# Fitting a minibinder to an aromatic, acidic site

Aromatic rings favor burial, while carboxylates are costly to bury without a polar partner. A site on the HTH LytTR-type domain-containing protein of Intestinibaculum porci presents both, so a binder must reconcile their demands.

Target sequence: MMKIIDMNQMKEIKLEKHEIIYTESYLNTLHIYTAKAHYTIKGHLPAFCEQASLVRVHESYAINLRYLYDFDNHDVFLLNYDVRLPIGITYRTTFQDAYKHYFEE

Starting 93-residue minibinder: GKEEIRAILEEIEKNKDRYTAEDLEIVAEIFERLADLIAELFKGGKGFYSRARVRRVLKRFAKRVGNPKLSLKKRRQVLANLILIARHLLRKA

Backbone model:
């Protein structure tokens, strides 16, 4: 369980790591997408990925492999939001290694 | 139809943490057949939900569930993901 301060509600929210589908970084703000809600917090994507056990796939995106539907060389496809997110060139190896560890090892 | 598939998924989900390696091979075979049935629900589907993609994704996960080279813990994790995907697809169909 994680505790975050949602900027829209200005209150502390309890959030389970398995609820997070993906996170988008924009400016100094993280947009956290879950099945129930979209939260906005102050923070930086690398630190949040470590805390939330997310896999960075792009400068601006991190995903939860629990919700990975499919992928190709260019994009990941996630459940729930039916969202296609780009795989950044510098993150391809990071994503591929995380995928293999999660699903193949 | 959808209701029969949903009932099969419910039974598998109830037992997912108790399956032995032998059980998971059987479950994988069930999902190979379910993949075809679920994909047929997407007649005219495009992109995210084309029949080919639906079938391929479900069968990819099913093969891992049935793969004895993977640890039992890993196979159960993949099964949990597969169930989540299948339920999602049934809602979309």
């Amino acid at each position: 369980m994680m505790k975050i301060i949602d900027m829209n509600q200005m209150k502390e929210i309890k959030l389970e790591k398995h609820e997070i589908i993906y996170t988008e970084s924009y400016l100094n703000t993280l947009h956290i997408y879950t099945a129930k809600a979209h939260y906005t917090i102050k923070g930086h994507l690398p630190a949040f990925c470590e805390q939330a056990s997310l896999v960075r796939v792009h400068e601006s995106y991190a995903i939860n492999l629990r919700y990975l539907y499919d992928f190709d060389n260019h994009d990941v496809f996630l459940l729930n939001y039916d969202v296609r997110l780009p795989i950044g060139i510098t993150y391809r190896t990071t994503f591929q290694d995380a995928y293999k560890h999660y699903f193949e090892e | 139809g959808k209701e029969e598939i949903r009932a099969i998924l419910e039974e598998i989900e109830k037992n997912k943490d108790r399956y032995t390696a032998e059980d998971l091979e059987i479950v994988a075979e069930i999902f190979e057949r379910l993949a075809d049935l679920i994909a047929e629900l997407f007649k005219g589907g495009k992109g995210f939900y084309s029949r080919a993609r639906v079938r391929r994704v479900l069968k990819r996960f099913a093969k891992r569930v049935g793969n004895p080279k993977l640890s039992l813990k890993k196979r159960r994790q993949v099964l949990a993901n597969l169930i989540l995907i299948a339920r999602h697809l049934l809602r979309k169909a």

All structures and outcomes here come from computation rather than experiment.

Initially, the binder's F48 loop and helix 3 meet target strand residues Y69 and D70. Helices 3 and 4 reach the target helix bearing Y102, F103 and E104, and helix 4 also covers target loop residues L79 and D82. Each design adds swaps to the current lead, the best design so far, and they are kept only if it improves.

## R53P+K92D

Engineered into the starting design, R53P+K92D is predicted to loosen binding. Both swaps remove salt bridges, to target D70 and D82 respectively, and the new aspartate faces a like charge. Proline may also distort helix 3.

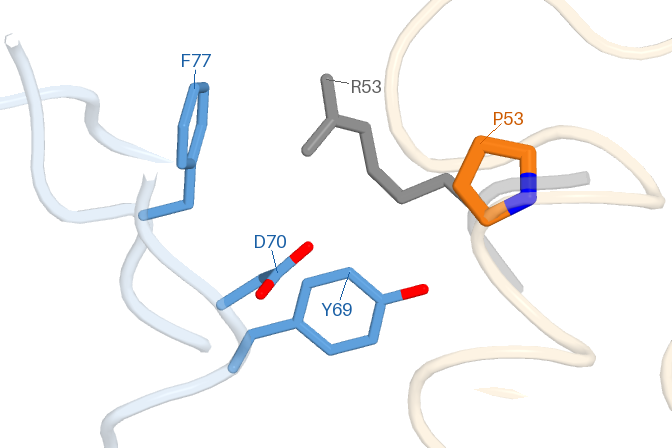
R53P near target Y69, D70 and F77, with the old side chain gray, the new one orange and target residues blue. Only one of the repeated predictions is pictured each time, with dashes for its possible hydrogen bonds; the text goes by what most predictions agree on, which may be fewer bonds.

## R64E+K74R

The prediction for R64E+K74R is a loss in affinity. Binder E64 keeps a hydrogen bond to target Y99 but loses the F103 packing and E104 salt bridge. Binder R74 touches target F103, giving up lysine's bonds to the H101 and Y102 backbone. Either loss could be responsible.

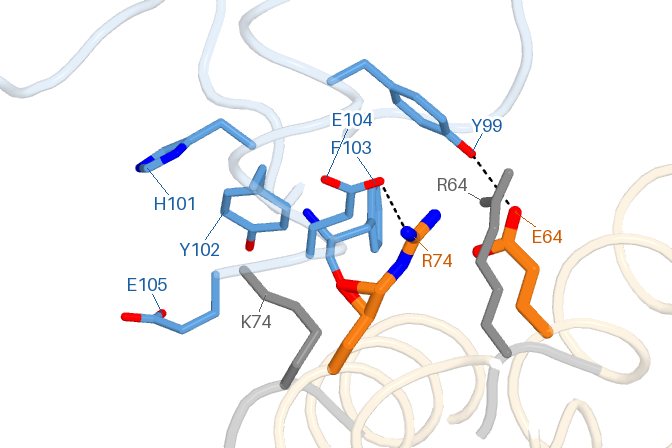
R64E+K74R beside target Y99, H101, Y102, F103 and E104.

## R64K+I85A

R64K+I85A leaves the modelled hold on the target tighter, making this the current lead. Binder K64 retains target F103 and E104 but releases Y99, while A85 retains target L79 but releases Y69. Binder N81 gains hydrogen bonds to the backbone of target L65 and R66, so the smaller alanine perhaps lets helix 4 settle closer, though neither swap is isolated.

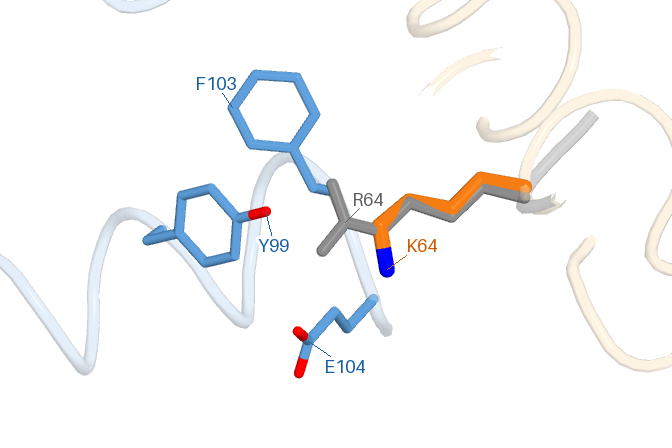
R64K beside target Y99, F103 and E104.

## Y49F+R60E+K64R

With Y49F+R60E+K64R, predicted binding is enhanced, and all three swaps carry forward. The restored arginine bonds to target Y99 and the F103 backbone while still pairing with E104. These gains may outweigh the loss of binder Y49's hydrogen bond to target D82 and binder R60's salt bridge to target D70.

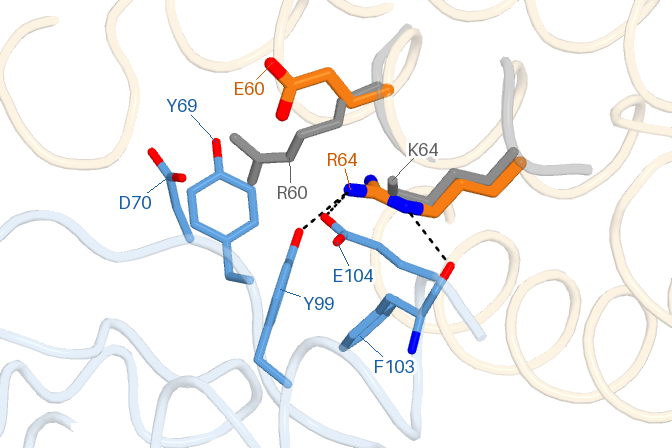
R60E+K64R with target D70, Y99, F103 and E104.

## F48L+N81S

The F48L+N81S variant is expected to associate less readily than the current lead. Leucine still covers target Y69 and F77 but misses D82 and V83. Serine loses asparagine's packing and its bond to the target L65 backbone. Both may be too short.

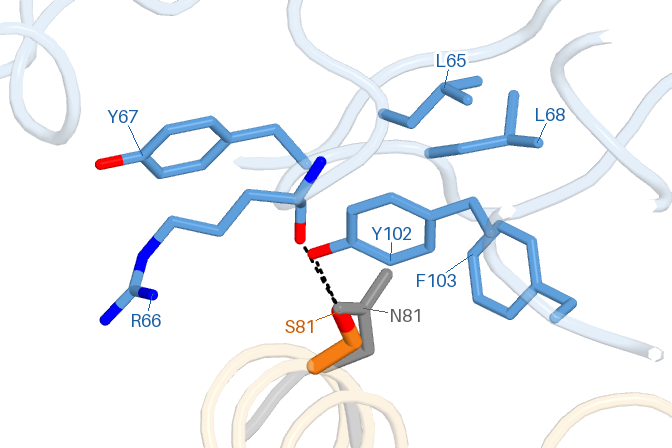
N81S near target L65, R66, Y102 and F103.

## F48M+R56A

Built into the current lead, F48M+R56A loosens predicted binding. Methionine keeps most of the ring's contacts but loses target V83, and alanine deletes a salt bridge from helix 3 to target D70. The cost could lie in packing, charge or both.

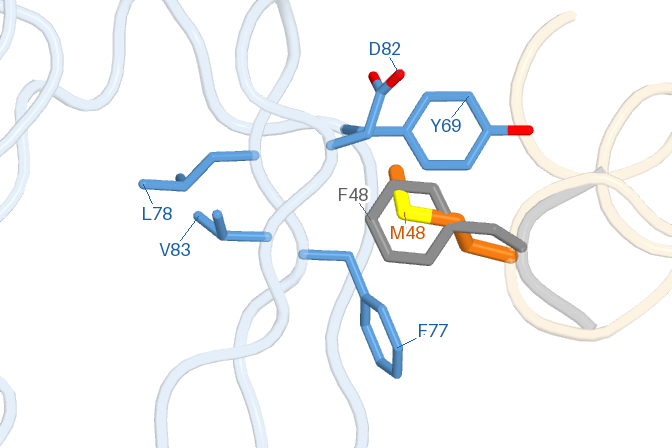
F48M against target Y69, F77, D82 and V83.

## F48L+V78I+H88D

For F48L+V78I+H88D, the computed result is a large loss in affinity. Binder L48 again covers less surface, while I78 touches target F103 as valine did. Binder D88 keeps target L79 but drops histidine's contacts with N80 and D82. Weakening two contacts around target D82 may compound the damage.

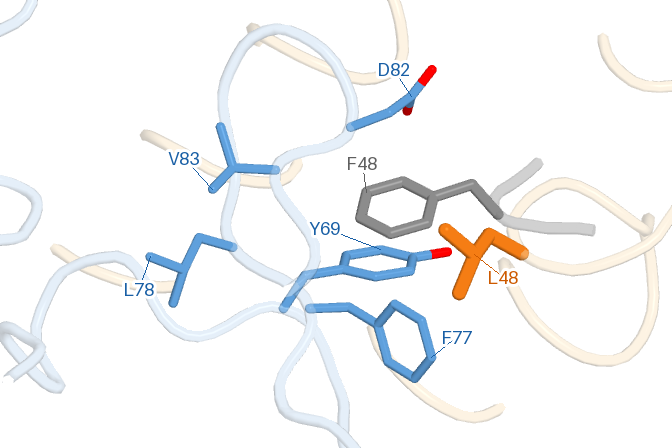
F48L against target Y69, F77, D82 and V83.

## F48M+F49E

F48M+F49E leaves the predicted grip far looser. Binder M48 abandons target Y69, F77, D82 and V83 for Y81, losing a backbone hydrogen bond too. Binder E49 leaves target D82, perhaps repelled, and bonds to Y69. Without either ring, the loop appears to shift.

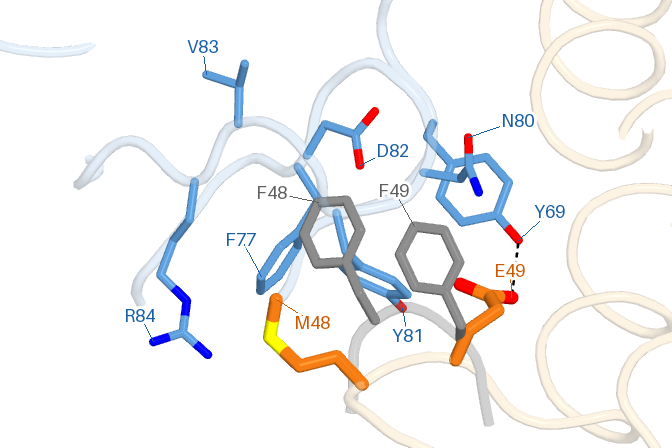
F48M+F49E among target Y69, F77, Y81 and D82.

## L84E+K92L

In the L84E+K92L design, modelled binding is greatly diminished. Binder L84 rests against target R66 and Y67, whereas glutamate only grazes the surface. Binder L92 cannot replace lysine's salt bridge to target D82. Helix 4 thus loses both a nonpolar contact and a charge pair.

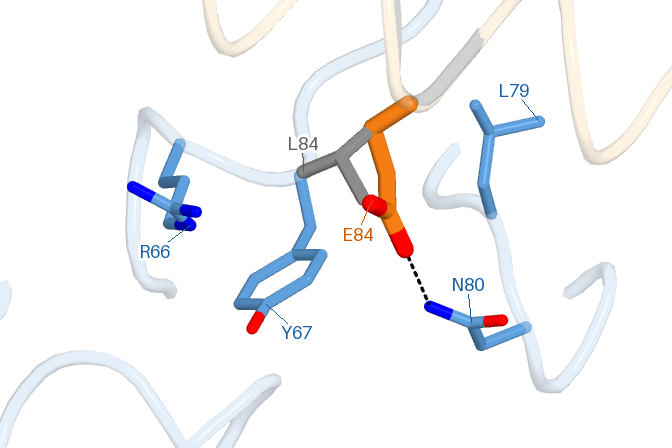
L84E near target R66, Y67, L79 and N80.

## V27A+F49Y+Q77R

The V27A+F49Y+Q77R variant is predicted to associate much less readily. The contacts do not explain this: binder Y49 regains its bond to target D82, and binder R77 preserves glutamine's contacts with target Y102. V27A, in helix 2, has no lasting target contact and might instead disturb the fold.

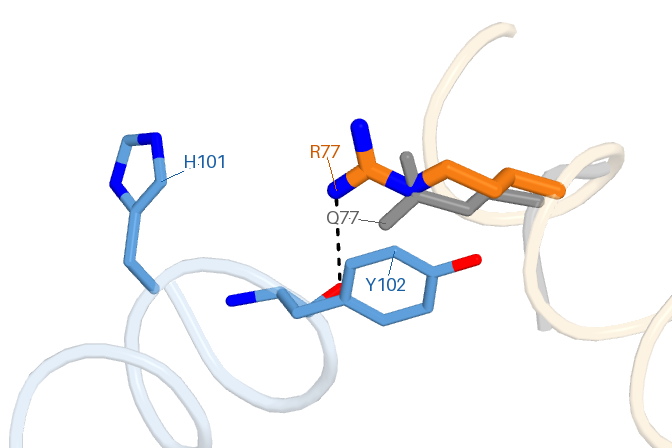
Q77R beside target H101 and Y102.

## F61K+H88D

Introduced into the current lead, F61K+H88D tightens predicted binding, and both swaps are kept. Binder position 61 trades packing on target F103 for hydrogen bonds to the L68 and Y69 backbone, whose carbonyls suit lysine's ammonium group. Binder F48 shifts onto target D70, F71 and D75. Binder D88 loses histidine's bond to target D82 and sits near that like charge, so it may be merely tolerated.

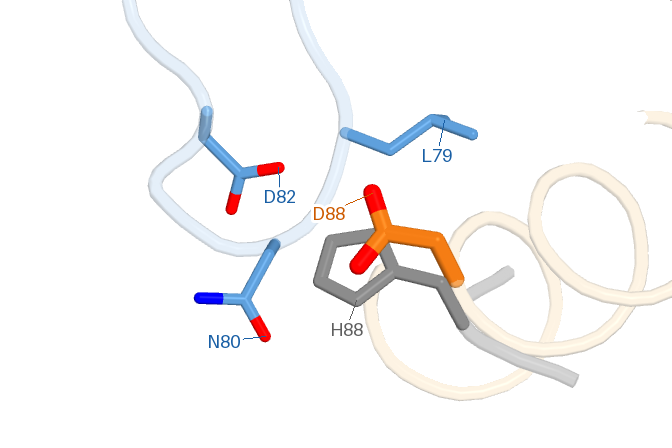
H88D beside target L79, N80 and D82.

## V57E+Q77I

V57E+Q77I reads as a large loss in predicted affinity, with no reliable bound structure. In the current lead, V57 lies against target Y69 and D70, where glutamate would probably be repelled. Isoleucine cannot make binder Q77's side-chain bond to the target Y102 backbone.

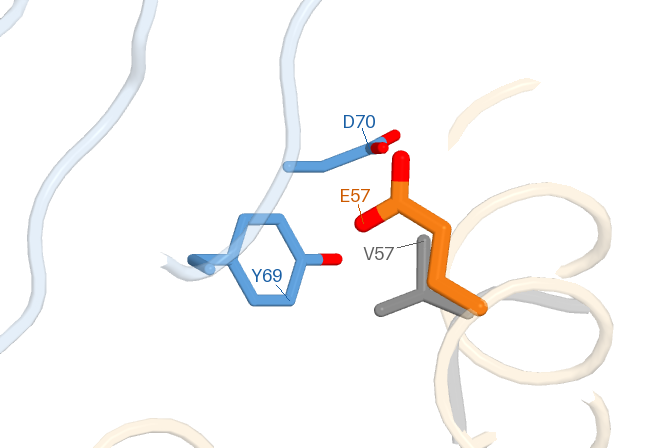
V57E laid onto the current lead's pose, near target Y69 and D70.

## A80D+N81S

A80D+N81S leaves the computed hold looser. Binder D80 gains a salt bridge to target R66, which alanine only brushed, but serine loses asparagine's bond to the target L68 backbone. Both designs containing N81S fare worse, suggesting that asparagine's reach matters.

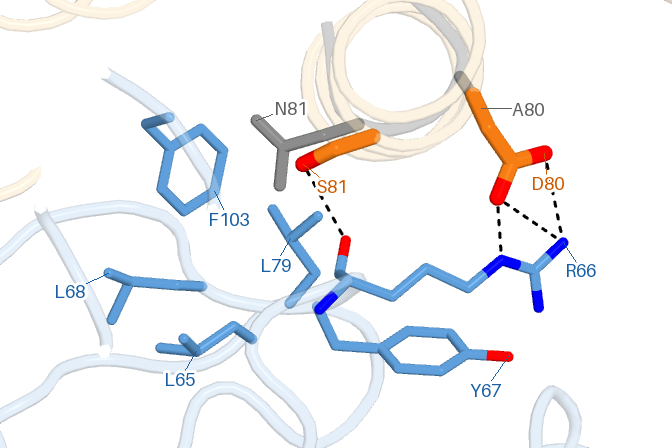
A80D+N81S near target R66, L68 and F103.

## A85E+L89A

With A85E+L89A, expected binding is sharply diminished, and the binder's placement becomes uncertain. The current lead sets A85 against target L79 and L89 against target Y69. The swaps plausibly push a charge into this nonpolar patch while uncovering the tyrosine.

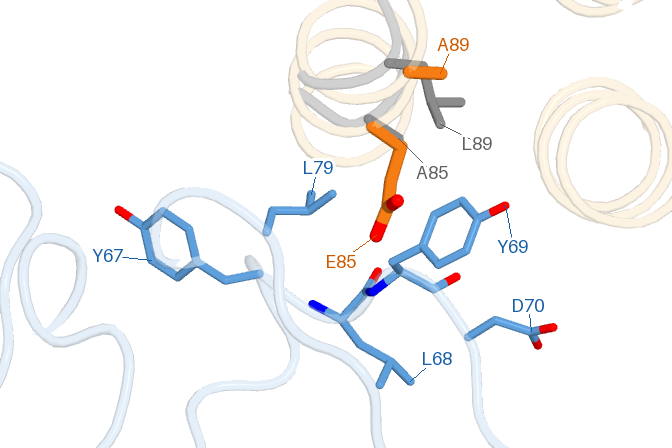
A85E+L89A overlaid on the current lead's pose, near target Y69 and L79.

## L70R+Q77R

The L70R+Q77R variant is modelled as associating less readily. Binder loop position 70 moves from target E105 to E104, gaining a backbone hydrogen bond, and binder R77 again keeps target Y102. These local contacts offer little explanation, although binder F48 also loses target D70, F71 and D75.

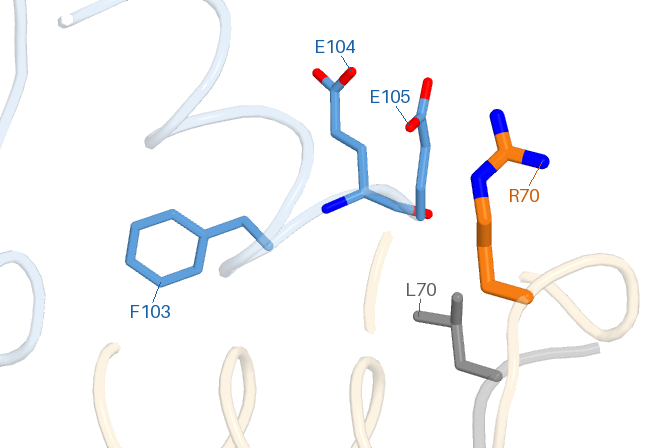
L70R beside target F103, E104 and E105.

## K61A+R64W+D88N

Placed in the current lead, K61A+R64W+D88N is predicted to loosen binding severely. No dependable pose emerges. Alanine cannot supply lysine's bonds to the target L68 and Y69 backbone, and tryptophan cannot form a salt bridge with target E104. Any relief from removing a charge near target D82 appears insufficient.

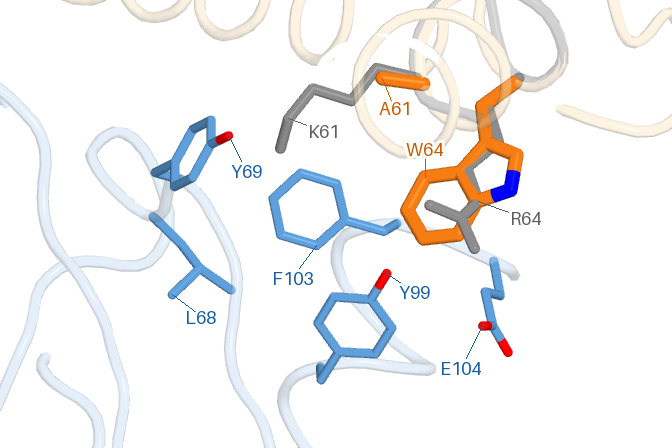
K61A+R64W laid onto the current lead's pose, near target L68, Y69, F103 and E104.

## V57Y+K61I

The forecast for V57Y+K61I is a steep loss in affinity, without a trustworthy complex. Tyrosine may crowd target Y69 and D70 where valine fits, and isoleucine has no side-chain donor for the target L68 and Y69 backbone.

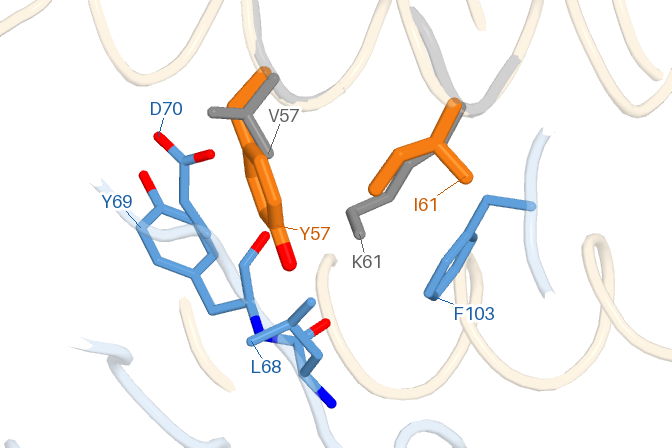
V57Y+K61I overlaid on the current lead's pose, near target L68, Y69 and D70.

## V57S+R64Q

V57S+R64Q leaves the expected hold far looser and the pose unresolved. Serine offers target Y69 less nonpolar surface than valine, and glutamine lacks the charge that pairs with target E104. Helix 3 probably loses two supports together.

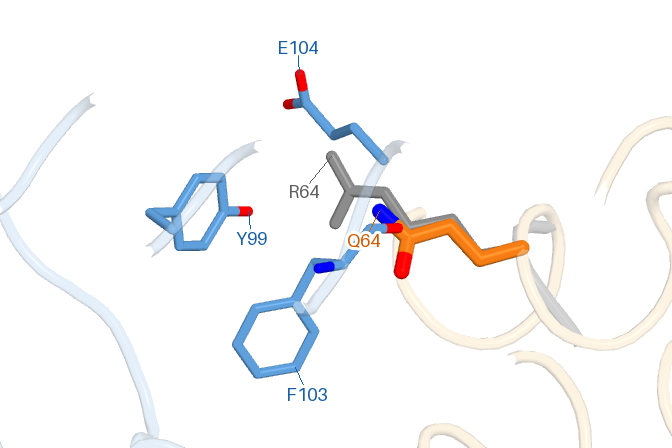
R64Q laid onto the current lead's pose, near target Y99, F103 and E104.

## Y49F+R60E+F61K+I85A+H88D

The best design overall is the one produced by F61K+H88D. It carries these five net swaps, with position 64 back at arginine, and is predicted to bind far better than the start.

Final sequence: GKEEIRAILEEIEKNKDRYTAEDLEIVAEIFERLADLIAELFKGGKGFFSRARVRRVLKEKAKRVGNPKLSLKKRRQVLANLILAARDLLRKA

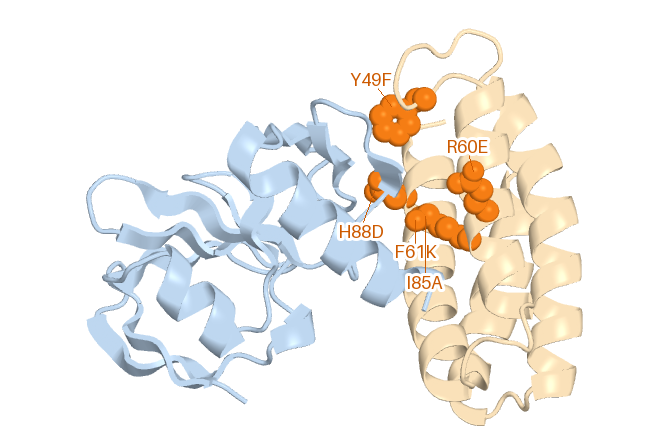
The final complex, with the target pale blue, the binder pale orange and side chains that differ from the start as orange spheres.

## What this target wants

Because the swaps come in groups, individual preferences remain inferences. The predictions favor nonpolar cover for target Y67, Y69, F77 and L79, supplied by binder phenylalanines at 48 and 49, a compact valine at 57, leucines at 84 and 89, and a small alanine at 85.

They also favor donors that reach the target backbone, namely binder K61, K74, Q77 and N81. Positive side chains at binder 53, 64 and 92 pair with target D70, E104 and D82, respectively.

The predictions disfavor designs that remove the ring at binder 48, shorten 81, or introduce proline at 53, arginine at 77, or acids at 49, 57, 64, 84, 85 or 92. Acids at 60 and 88 are accommodated, so the placement of a charge appears to matter more than the total.